# Engineering a nanobody against a LAGLIDADG homing endonuclease

The target was a LAGLIDADG homing endonuclease from Bacillaceae: MERENSFINKVITASLLSEGEKEIQSSSRKLKVPFNKKKILYLSNLLAEYKLENSVSVQFKKGEFTIHSNALGFFLSNWYIKDHKIFSYRVDPSLIDKEAIIIAAILFGERKQDYISIHSSIHKDHLKTLCLCINKNINVPVSFHGDRIRIFNVKQFFMNVFRNSSTIHTAELVDFLTEQEKKEIKEGSFL

The starting nanobody, numbered sequentially along its chain, was: QVQLQESGGGLVQAGGSLRLSCTTSGFTLSRALTSWFRQAPGEEREFVGAIVGRYGVTYYADSVKGRFTISRDNAKNTFYLQMNSLKTEDTAVYYCAALNLRGSQSDEYEYWGQGTQVTVSS

Co-folded model of the target and the binder:
Amino acid sequence: MERENSFINKVITASLLSEGEKEIQSSSRKLKVPFNKKKILYLSNLLAEYKLENSVSVQFKKGEFTIHSNALGFFLSNWYIKDHKIFSYRVDPSLIDKEAIIIAAILFGERKQDYISIHSSIHKDHLKTLCLCINKNINVPVSFHGDRIRIFNVKQFFMNVFRNSSTIHTAELVDFLTEQEKKEIKEGSFL
Amino acid sequence: QVQLQESGGGLVQAGGSLRLSCTTSGFTLSRALTSWFRQAPGEEREFVGAIVGRYGVTYYADSVKGRFTISRDNAKNTFYLQMNSLKTEDTAVYYCAALNLRGSQSDEYEYWGQGTQVTVSS
């Protein structure tokens, strides 16, 4: 695609990594994305900051948003074979950049004891390749179990992305840290 | 303590306008999901609209889009529901509600006002 990078592409990529699905048997360019309603503050700030309100409709009572963008043509043709979402040679791996990963972690991630868990509807045979691509961009261990991507070393993940992330992202990323991890980061900064 | 109190309800003729206020304390409006709900007798509580985040992004139920506007004044810790082109089916008790998105473990709205009656006559 010869288009300039636009921020909508990062939201589309983050959504396709995880919960986003095309409408089955529809020719419309829509991506339907379930999300945790508690992330409405982050989603709302993100859409306003990057002026995406005309491309993204939020059904917040449902815990869902819909992306309506001409950019979806390229995404849907490359990320799907028929009705199956894939991550294979047809998908440009440069789309999986640090910011797309951060957005996916914030919107769709759940902190477990040792990792952030992200559900993905990408075909299970492609999850290993996806995890390797994510790991390359954030420099912490990434694996999968079943249909869930797991980002390990959450404190280190935060440290790797914090300095170069916008304040919208960093405020939300702190919520994934335990109180002990926050304390460790503070003490390291003073040393 | 978090507190919400509605005011501004009353009787209004169809086609008229009314502005409700929700005065809050104990939290920062820009860090919360703040919303208006309504409930007519014998009906389930219905979402009306919300204002969210530091940019004040608004969301509305389809039944009120284009007629109702939510706004806020962070200095006064107050958010508002401006209701225009009122219809008899807008008759209900109106509630303001809040969820503190940083401190809450619940999927439900955590704090509610006591409600204010809006009655729209023909």
């Amino acid at each position: 695609m010869e288009r300039e990078n636009s921020f909508i592409n990062k939201v589309i990529t983050a959504s396709l990594l995880s919960e986003g699905e095309k409408e089955i048997q529809s020719s419309s360019r829509k991506l339907k994305v379930p999300f945790n309603k508690k992330k409405i503050l982050y989603l709302s700030n993100l859409l306003a900051e990057y002026k995406l309100e005309n491309s993204v409709s939020v059904q917040f009572k449902k815990g869902e948003f819909t992306i309506h963008s001409n950019a979806l043509g390229f995404f849907l043709s490359n990320w799907y074979i028929k009705d199956h979402k894939i991550f294979s040679y047809r998908v440009d791996p440069s789309l999986i950049d640090k910011e797309a990963i951060i957005i996916a972690a914030i919107l769709f991630g759940e902190r477990k004891q040792d990792y952030i868990s992200i559900h993905s509807s990408i075909h299970k045979d492609h999850l290993k390749t996806l995890c390797l691509c994510i790991n390359k961009n954030i420099n912490v261990p990434v694996s999968f179990h079943g249909d869930r991507i797991r980002i390990f070393n959450v404190k280190q993940f935060f440290m790797n992305v914090f300095r170069n992330s916008s304040t919208i992202h960093t405020a939300e990323l702190v919520d994934f840290l335990t109180e002990q991890e926050k304390k460790e980061i503070k003490e390291g900064s003073f040393l | 303590q978090v507190q919400l109190q509605e005011s501004g309800g009353g009787l209004v003729q169809a086609g008229g306008s009314l502005r409700l206020s929700c005065t809050t304390s104990g939290f920062t409006l820009s860090r919360a999901l703040t919303s208006w709900f309504r409930q007519a007798p014998g009906e389930e509580r219905e979402f009306v609209g919300a204002i969210v985040g530091r940019y004040g992004v608004t969301y509305y139920a389809d039944s009120v889009k284009g007629r109702f506007t939510i706004s806020r004044d962070n200095a006064k810790n107050t958010f508002y529901l401006q209701m225009n082109s009122l219809k008899t089916e807008d008759t209900a008790v109106y509630y303001c509600a809040a969820l503190n998105l940083r401190g809450s473990q619940s999927d439900e709205y955590e704090y509610w006002g006591q409600g204010t009656q809006v009655t729209v006559s023909s």

All structures and binding effects were predicted by computation, and none was measured.

## The CDR loops and the target's helices

Round 1 changed the binder's glycine 53 to lysine, tyrosine 59 to asparagine and aspartate 107 to leucine. Tyr59 had packed against target Ile40, Val58 and Phe60 and hydrogen-bonded to Ser44, while the others had only grazed the target. Predicted affinity fell. No reliable pose emerged, perhaps because asparagine could not cover that nonpolar patch.

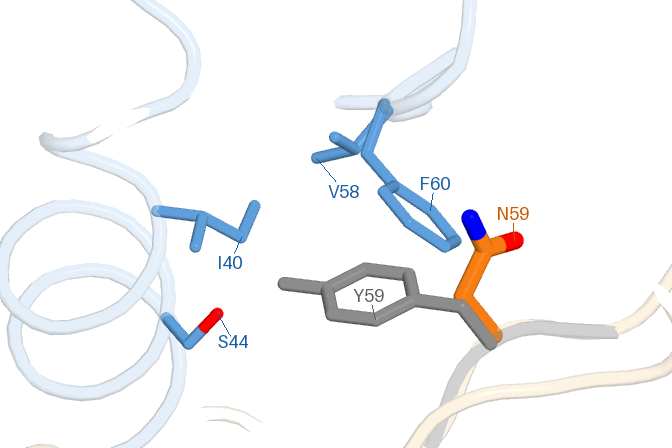
Tyrosine 59 (old, gray) to asparagine (new, orange), overlaid on the earlier pose beside target Ile40, Ser44, Val58 and Phe60 (blue). The close-ups each come from a single predicted structure, whose polar contacts are dashed; the description keeps to bonds found in a majority of the models.

Round 2 changed glycine 53 to aspartate, arginine 102 to lysine and aspartate 107 to lysine. Arg102 had formed a salt bridge with target Asp175. Predicted affinity dropped, and the binder's placement became uncertain. Lysine kept the charge at 102 but may have lacked arginine's reach.

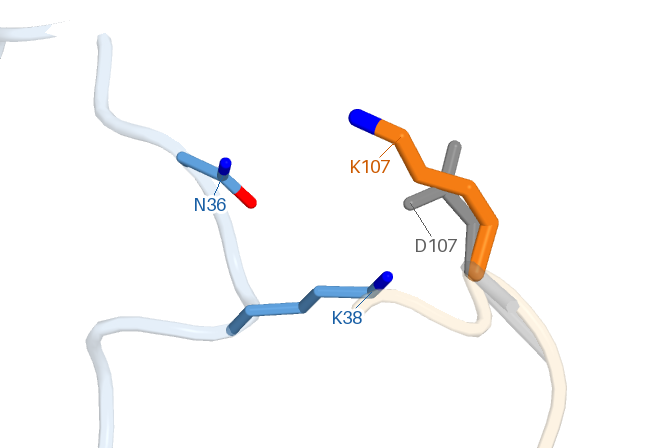
Aspartate 107 to lysine, overlaid on the earlier pose near target Asn36 and Lys38.

Round 3 combined serine 30 to isoleucine, glutamine 105 to leucine and serine 106 to glycine. Gln105 had made a backbone hydrogen bond with target Lys38, whereas the serines made only marginal contact. Predicted affinity declined. Without a dependable pose, the contacts offered no explanation.

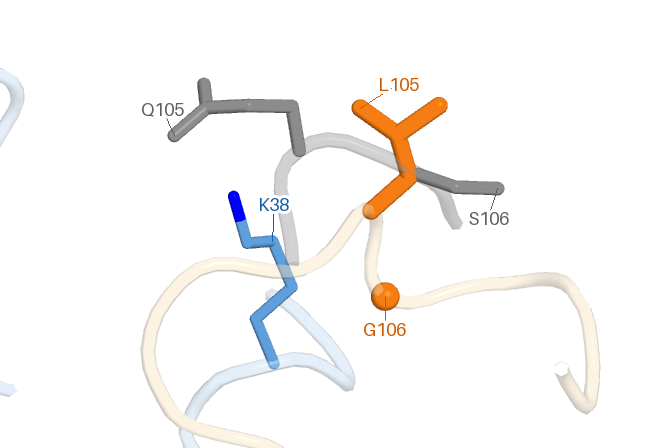
Glutamine 105 to leucine and serine 106 to glycine, with target Lys38.

Round 4 changed valine 57, leucine 101 and arginine 102 to tyrosine. Val57 had rested on target Ser44, Leu101 on target Lys38 and Leu41, and Arg102 had paired with target Asp175. Predicted affinity fell. The pose was unresolved, possibly through crowding and the lost charge pair.

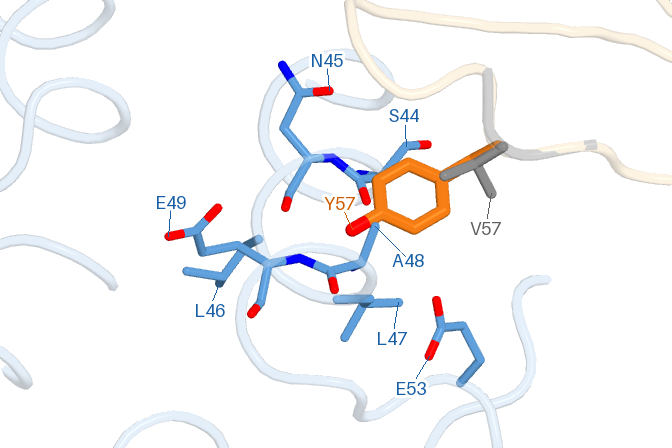
Valine 57 to tyrosine, overlaid on the earlier pose along target Ser44 to Glu49.

Round 5 tried alanine 50 to arginine, arginine 54 to lysine and tyrosine 59 to asparagine. Beyond Tyr59's contacts, Arg54 had made a backbone hydrogen bond with target Asn45; Ala50 had no steady partner. Predicted affinity decreased and no convincing pose remained, plausibly reflecting the missing ring.

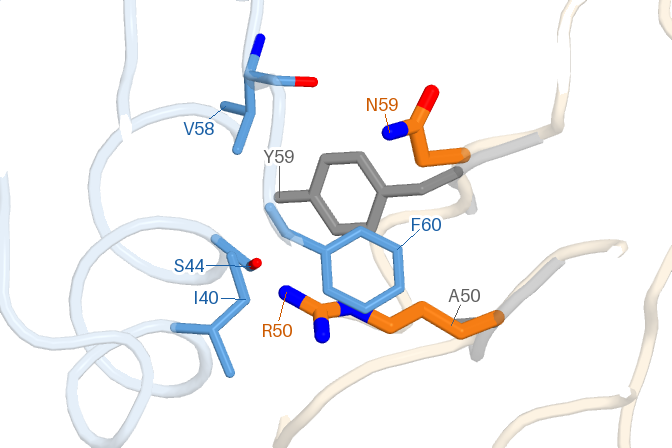
Tyrosine 59 to asparagine and alanine 50 to arginine, overlaid on the earlier pose near target Ile40, Ser44 and Phe60.

Round 6 paired tyrosine 59 to leucine with aspartate 107 to glutamate. Asp107 had merely brushed target Lys37. Predicted affinity fell, leaving the pose in doubt. Because the second substitution was conservative and peripheral, this suggested that hydrophobicity alone was insufficient at 59.

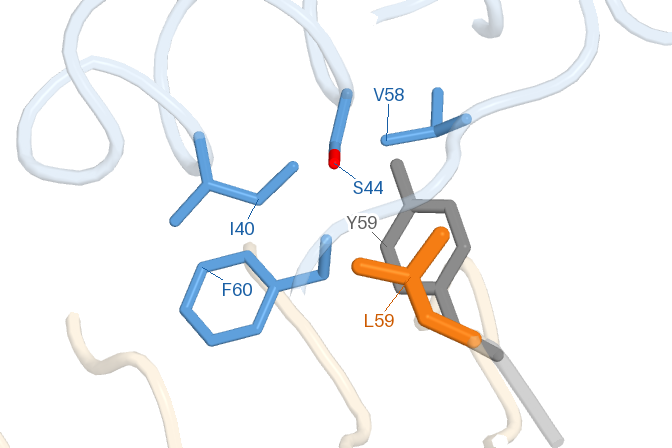
Tyrosine 59 to leucine, with target Ile40, Ser44, Val58 and Phe60.

Round 7 changed tyrosine 59 to tryptophan, serine 104 to glutamate and tyrosine 109 to leucine. Ser104 had made a backbone hydrogen bond with target Lys38, and Tyr109 had grazed target Phe60. The variant had lower predicted affinity and no settled pose. Tryptophan, larger and lacking the hydroxyl, may have fitted poorly.

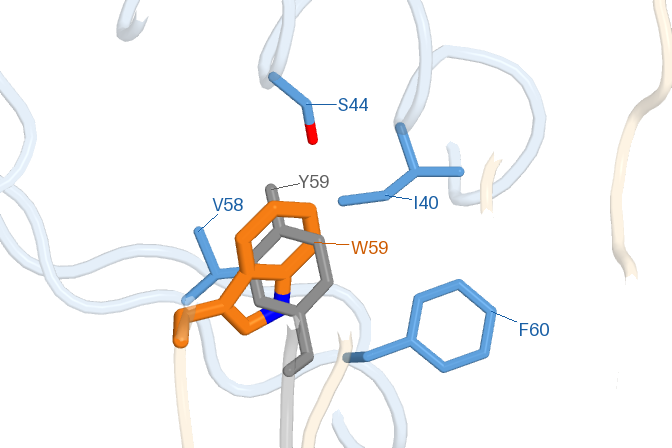
Tyrosine 59 to tryptophan, with target Ile40, Ser44, Val58 and Phe60.

Round 8 combined valine 52 to tyrosine, valine 57 to serine and aspartate 107 to tryptophan. Both valines had touched target Ser44, with Val52 also meeting target Ile40 and Leu41. Predicted affinity dropped. Placement was uncertain, perhaps because a ring overfilled the space at 52.

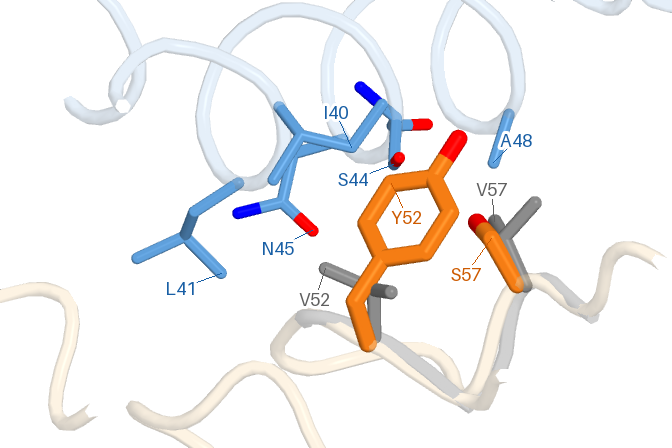
Valine 52 to tyrosine and valine 57 to serine, overlaid on the earlier pose near target Ile40, Leu41 and Ser44.

Round 9 changed valine 52 to leucine, tyrosine 55 to valine and tyrosine 59 to valine. Tyr55 had lain against target Asn45, Ala48 and Glu49, hydrogen-bonding to the last. Predicted affinity fell, with no trustworthy pose. Removing both tyrosines probably cost packing and hydrogen bonds together.

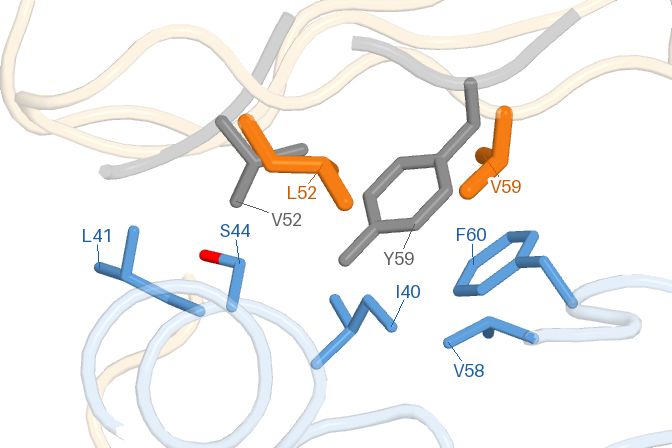
Tyrosine 59 to valine and valine 52 to leucine, with target Ile40, Leu41, Ser44 and Phe60.

Round 10 changed valine 57 to threonine and serine 104 to glycine, at positions contacting target Ser44 and Lys38, respectively. Predicted affinity rose, and this variant replaced the start as the running best. Thr57 kept the packing, while Gly104 had no steady contact. Threonine, valine-shaped but polar, may have suited the target serine, or glycine may have relaxed the loop.

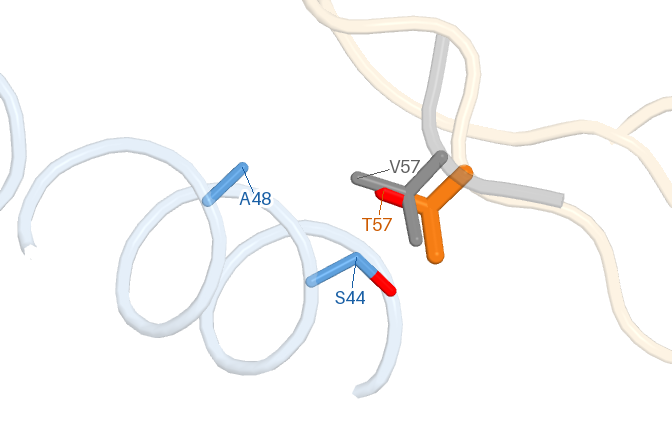
Valine 57 to threonine, with target Ser44 and Ala48.

## Around target Lys38, Leu41 and Phe60

Round 11 combined serine 30 to threonine, glycine 56 to alanine and leucine 99 to glutamate. Ser30 had brushed target Leu41; the others lacked steady contacts. Predicted affinity increased, and all three were carried forward. Thr30 behaved like serine, while Glu99 now lightly touched target Lys38, suggesting favorable charge attraction.

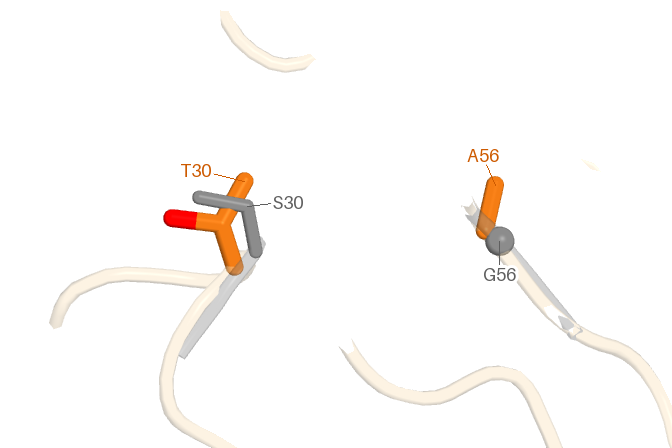
Serine 30 to threonine and glycine 56 to alanine, with no target residue close enough to draw.

Round 12 tried valine 52 to isoleucine, tyrosine 55 to leucine and glutamate 108 to aspartate. Val52 had rested on target Leu41, Tyr55 had hydrogen-bonded to target Glu49, and Glu108 had grazed target Lys38. Predicted affinity fell sharply. The pose became unreliable, possibly because leucine could not supply tyrosine's hydrogen bond.

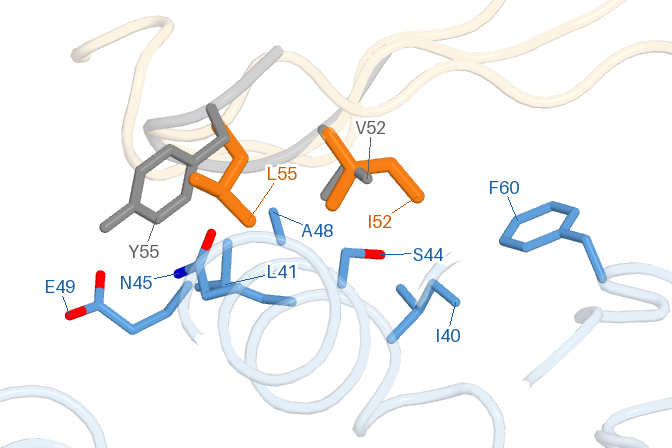
Tyrosine 55 to leucine and valine 52 to isoleucine, overlaid on the earlier pose near target Leu41, Asn45 and Glu49.

Round 13 changed threonine 30 to alanine, leucine 33 to lysine and tyrosine 59 to alanine. Thr30 had been peripheral, but Leu33 and Tyr59 had both packed against target Phe60. A large fall in predicted affinity followed, without a clear pose. Adding charge and removing a ring probably disrupted this hydrophobic cluster.

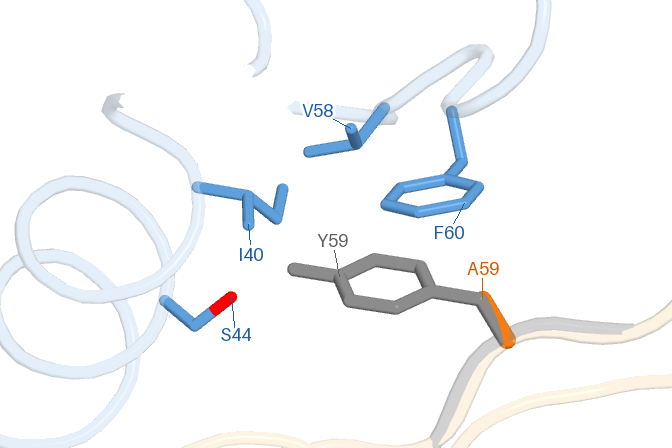
Tyrosine 59 to alanine, overlaid on the earlier pose near target Ile40, Ser44, Val58 and Phe60.

Round 14 combined alanine 32 to serine, threonine 34 to leucine and glutamate 108 to serine. Only Glu108 had reached the target, skimming its Lys38. Predicted affinity rose, and all three joined the running best. Ser108 sat against that lysine, perhaps because a smaller side chain allowed closer approach. Ser32 and Leu34 made no steady contact, though they could have helped indirectly.

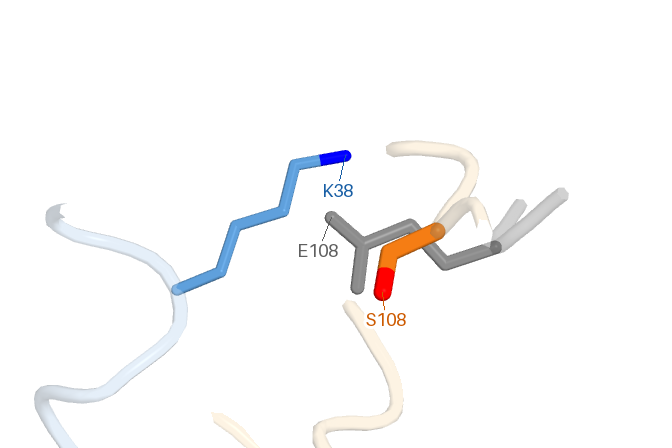
Glutamate 108 to serine, with target Lys38.

Round 15 changed valine 52 to threonine, tyrosine 55 to glutamate and leucine 101 to aspartate. Val52 and Leu101 had covered target Leu41, and Tyr55 had engaged target Glu49. Predicted affinity dropped steeply, and placement was uncertain. Likely costs were lost nonpolar packing and repulsion between the two glutamates.

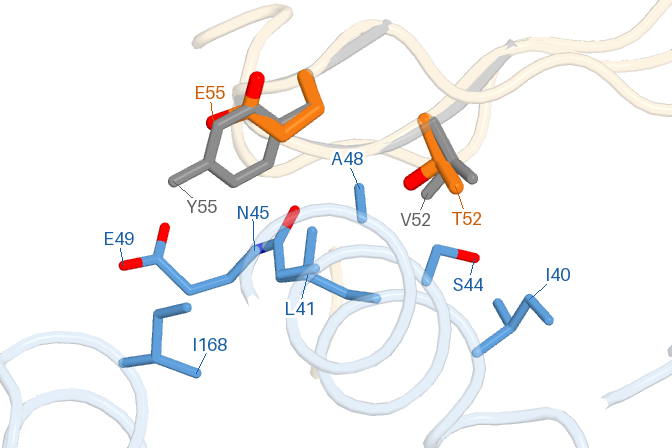
Tyrosine 55 to glutamate and valine 52 to threonine, overlaid on the earlier pose near target Leu41, Asn45 and Glu49.

## CDR3 between target Lys38 and Asp175

Round 16 paired glutamine 105 to tyrosine with serine 108 to aspartate. Gln105 had by then been skimming several target residues, including Glu110, Arg111 and Asp175, while Ser108 rested on target Lys38. Predicted affinity fell. Tyr105 brushed target Arg111, Asp175, Leu177 and Thr178, and Asp108 only grazed the lysine, so looser packing may have contributed.

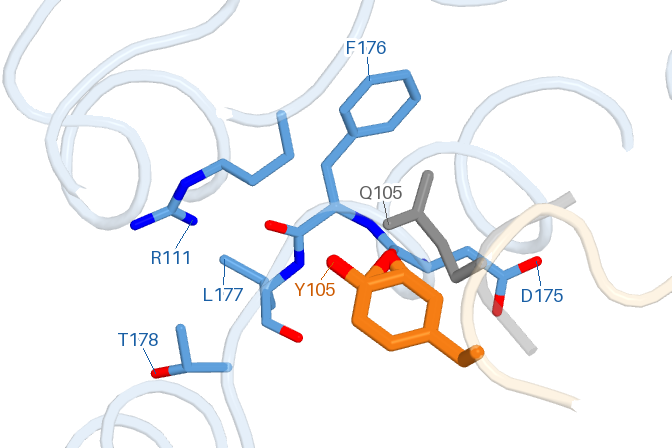
Glutamine 105 to tyrosine, with the old binder overlaid on the new pose near target Arg111 and Asp175 to Thr178.

Round 17 changed only the loosely contacting glutamine 105 to arginine. Predicted affinity rose, giving a new running best. Arg105 lightly touched target Lys38 and Asp175, while binder Phe47 lost its packing against target Lys61. The gain belonged to this substitution and may have reflected attraction to the aspartate, although Arg105 formed no salt bridge.

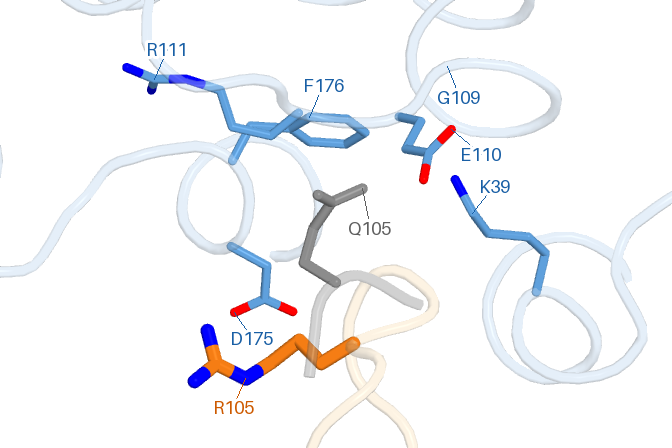
Glutamine 105 to arginine, with target Lys39, Glu110, Arg111 and Asp175.

Round 18 changed asparagine 100 to lysine, at a position without steady target contact. Predicted affinity stayed about level, and the running best kept asparagine. Lysine found no partner either, which probably explained the indifference.

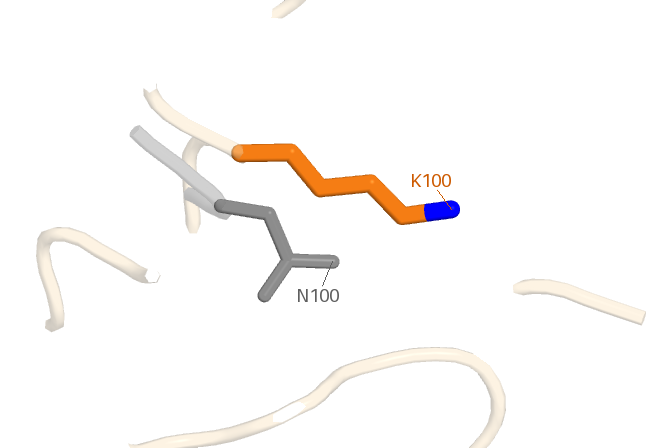
Asparagine 100 to lysine, with no target residue close enough to draw.

## The whole interface

The overall best design carried the substitutions of rounds 10, 11, 14 and 17, with a confidently modelled interface and far higher predicted affinity than the start: QVQLQESGGGLVQAGGSLRLSCTTSGFTLTRSLLSWFRQAPGEEREFVGAIVGRYATTYYADSVKGRFTISRDNAKNTFYLQMNSLKTEDTAVYYCAAENLRGGRSDSYEYWGQGTQVTVSS

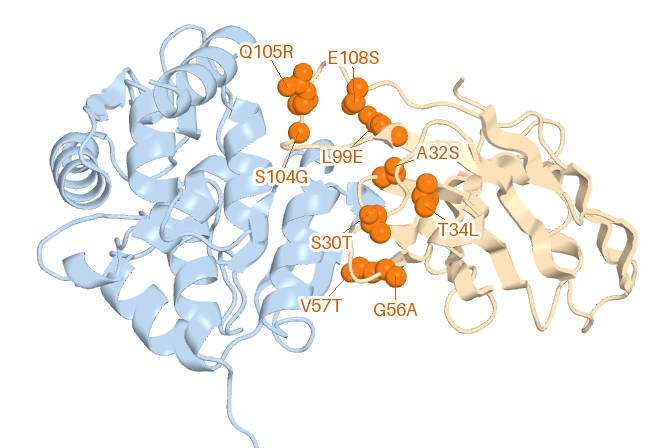
The final complex, with the target pale blue, the binder pale orange and substituted side chains as orange spheres.

The predictions favored two binder tyrosines that combined packing with hydrogen bonding: Tyr59 against target Ile40, Ser44, Val58 and Phe60, and Tyr55 against target Asn45, Ala48 and Glu49. Nonpolar binder residues Leu33, Phe47, Val52 and Leu101 together covered target Ile40, Leu41 and Phe60, while the compact Thr57 met target Ser44.

In CDR3, they favored well-placed polar groups. Target Lys38 ultimately received a salt bridge from binder Glu99 and a hydrogen bond from binder Ser108. Target Asp175 received a salt bridge from binder Arg102 and a backbone hydrogen bond from binder Gly103, with Arg105 nearby.

Although combined substitutions left individual causes uncertain, the predictions argued against replacing the binder's Tyr55, Tyr59, Val52 or Arg102, putting charge at 33 or 101, or placing aspartate at 108.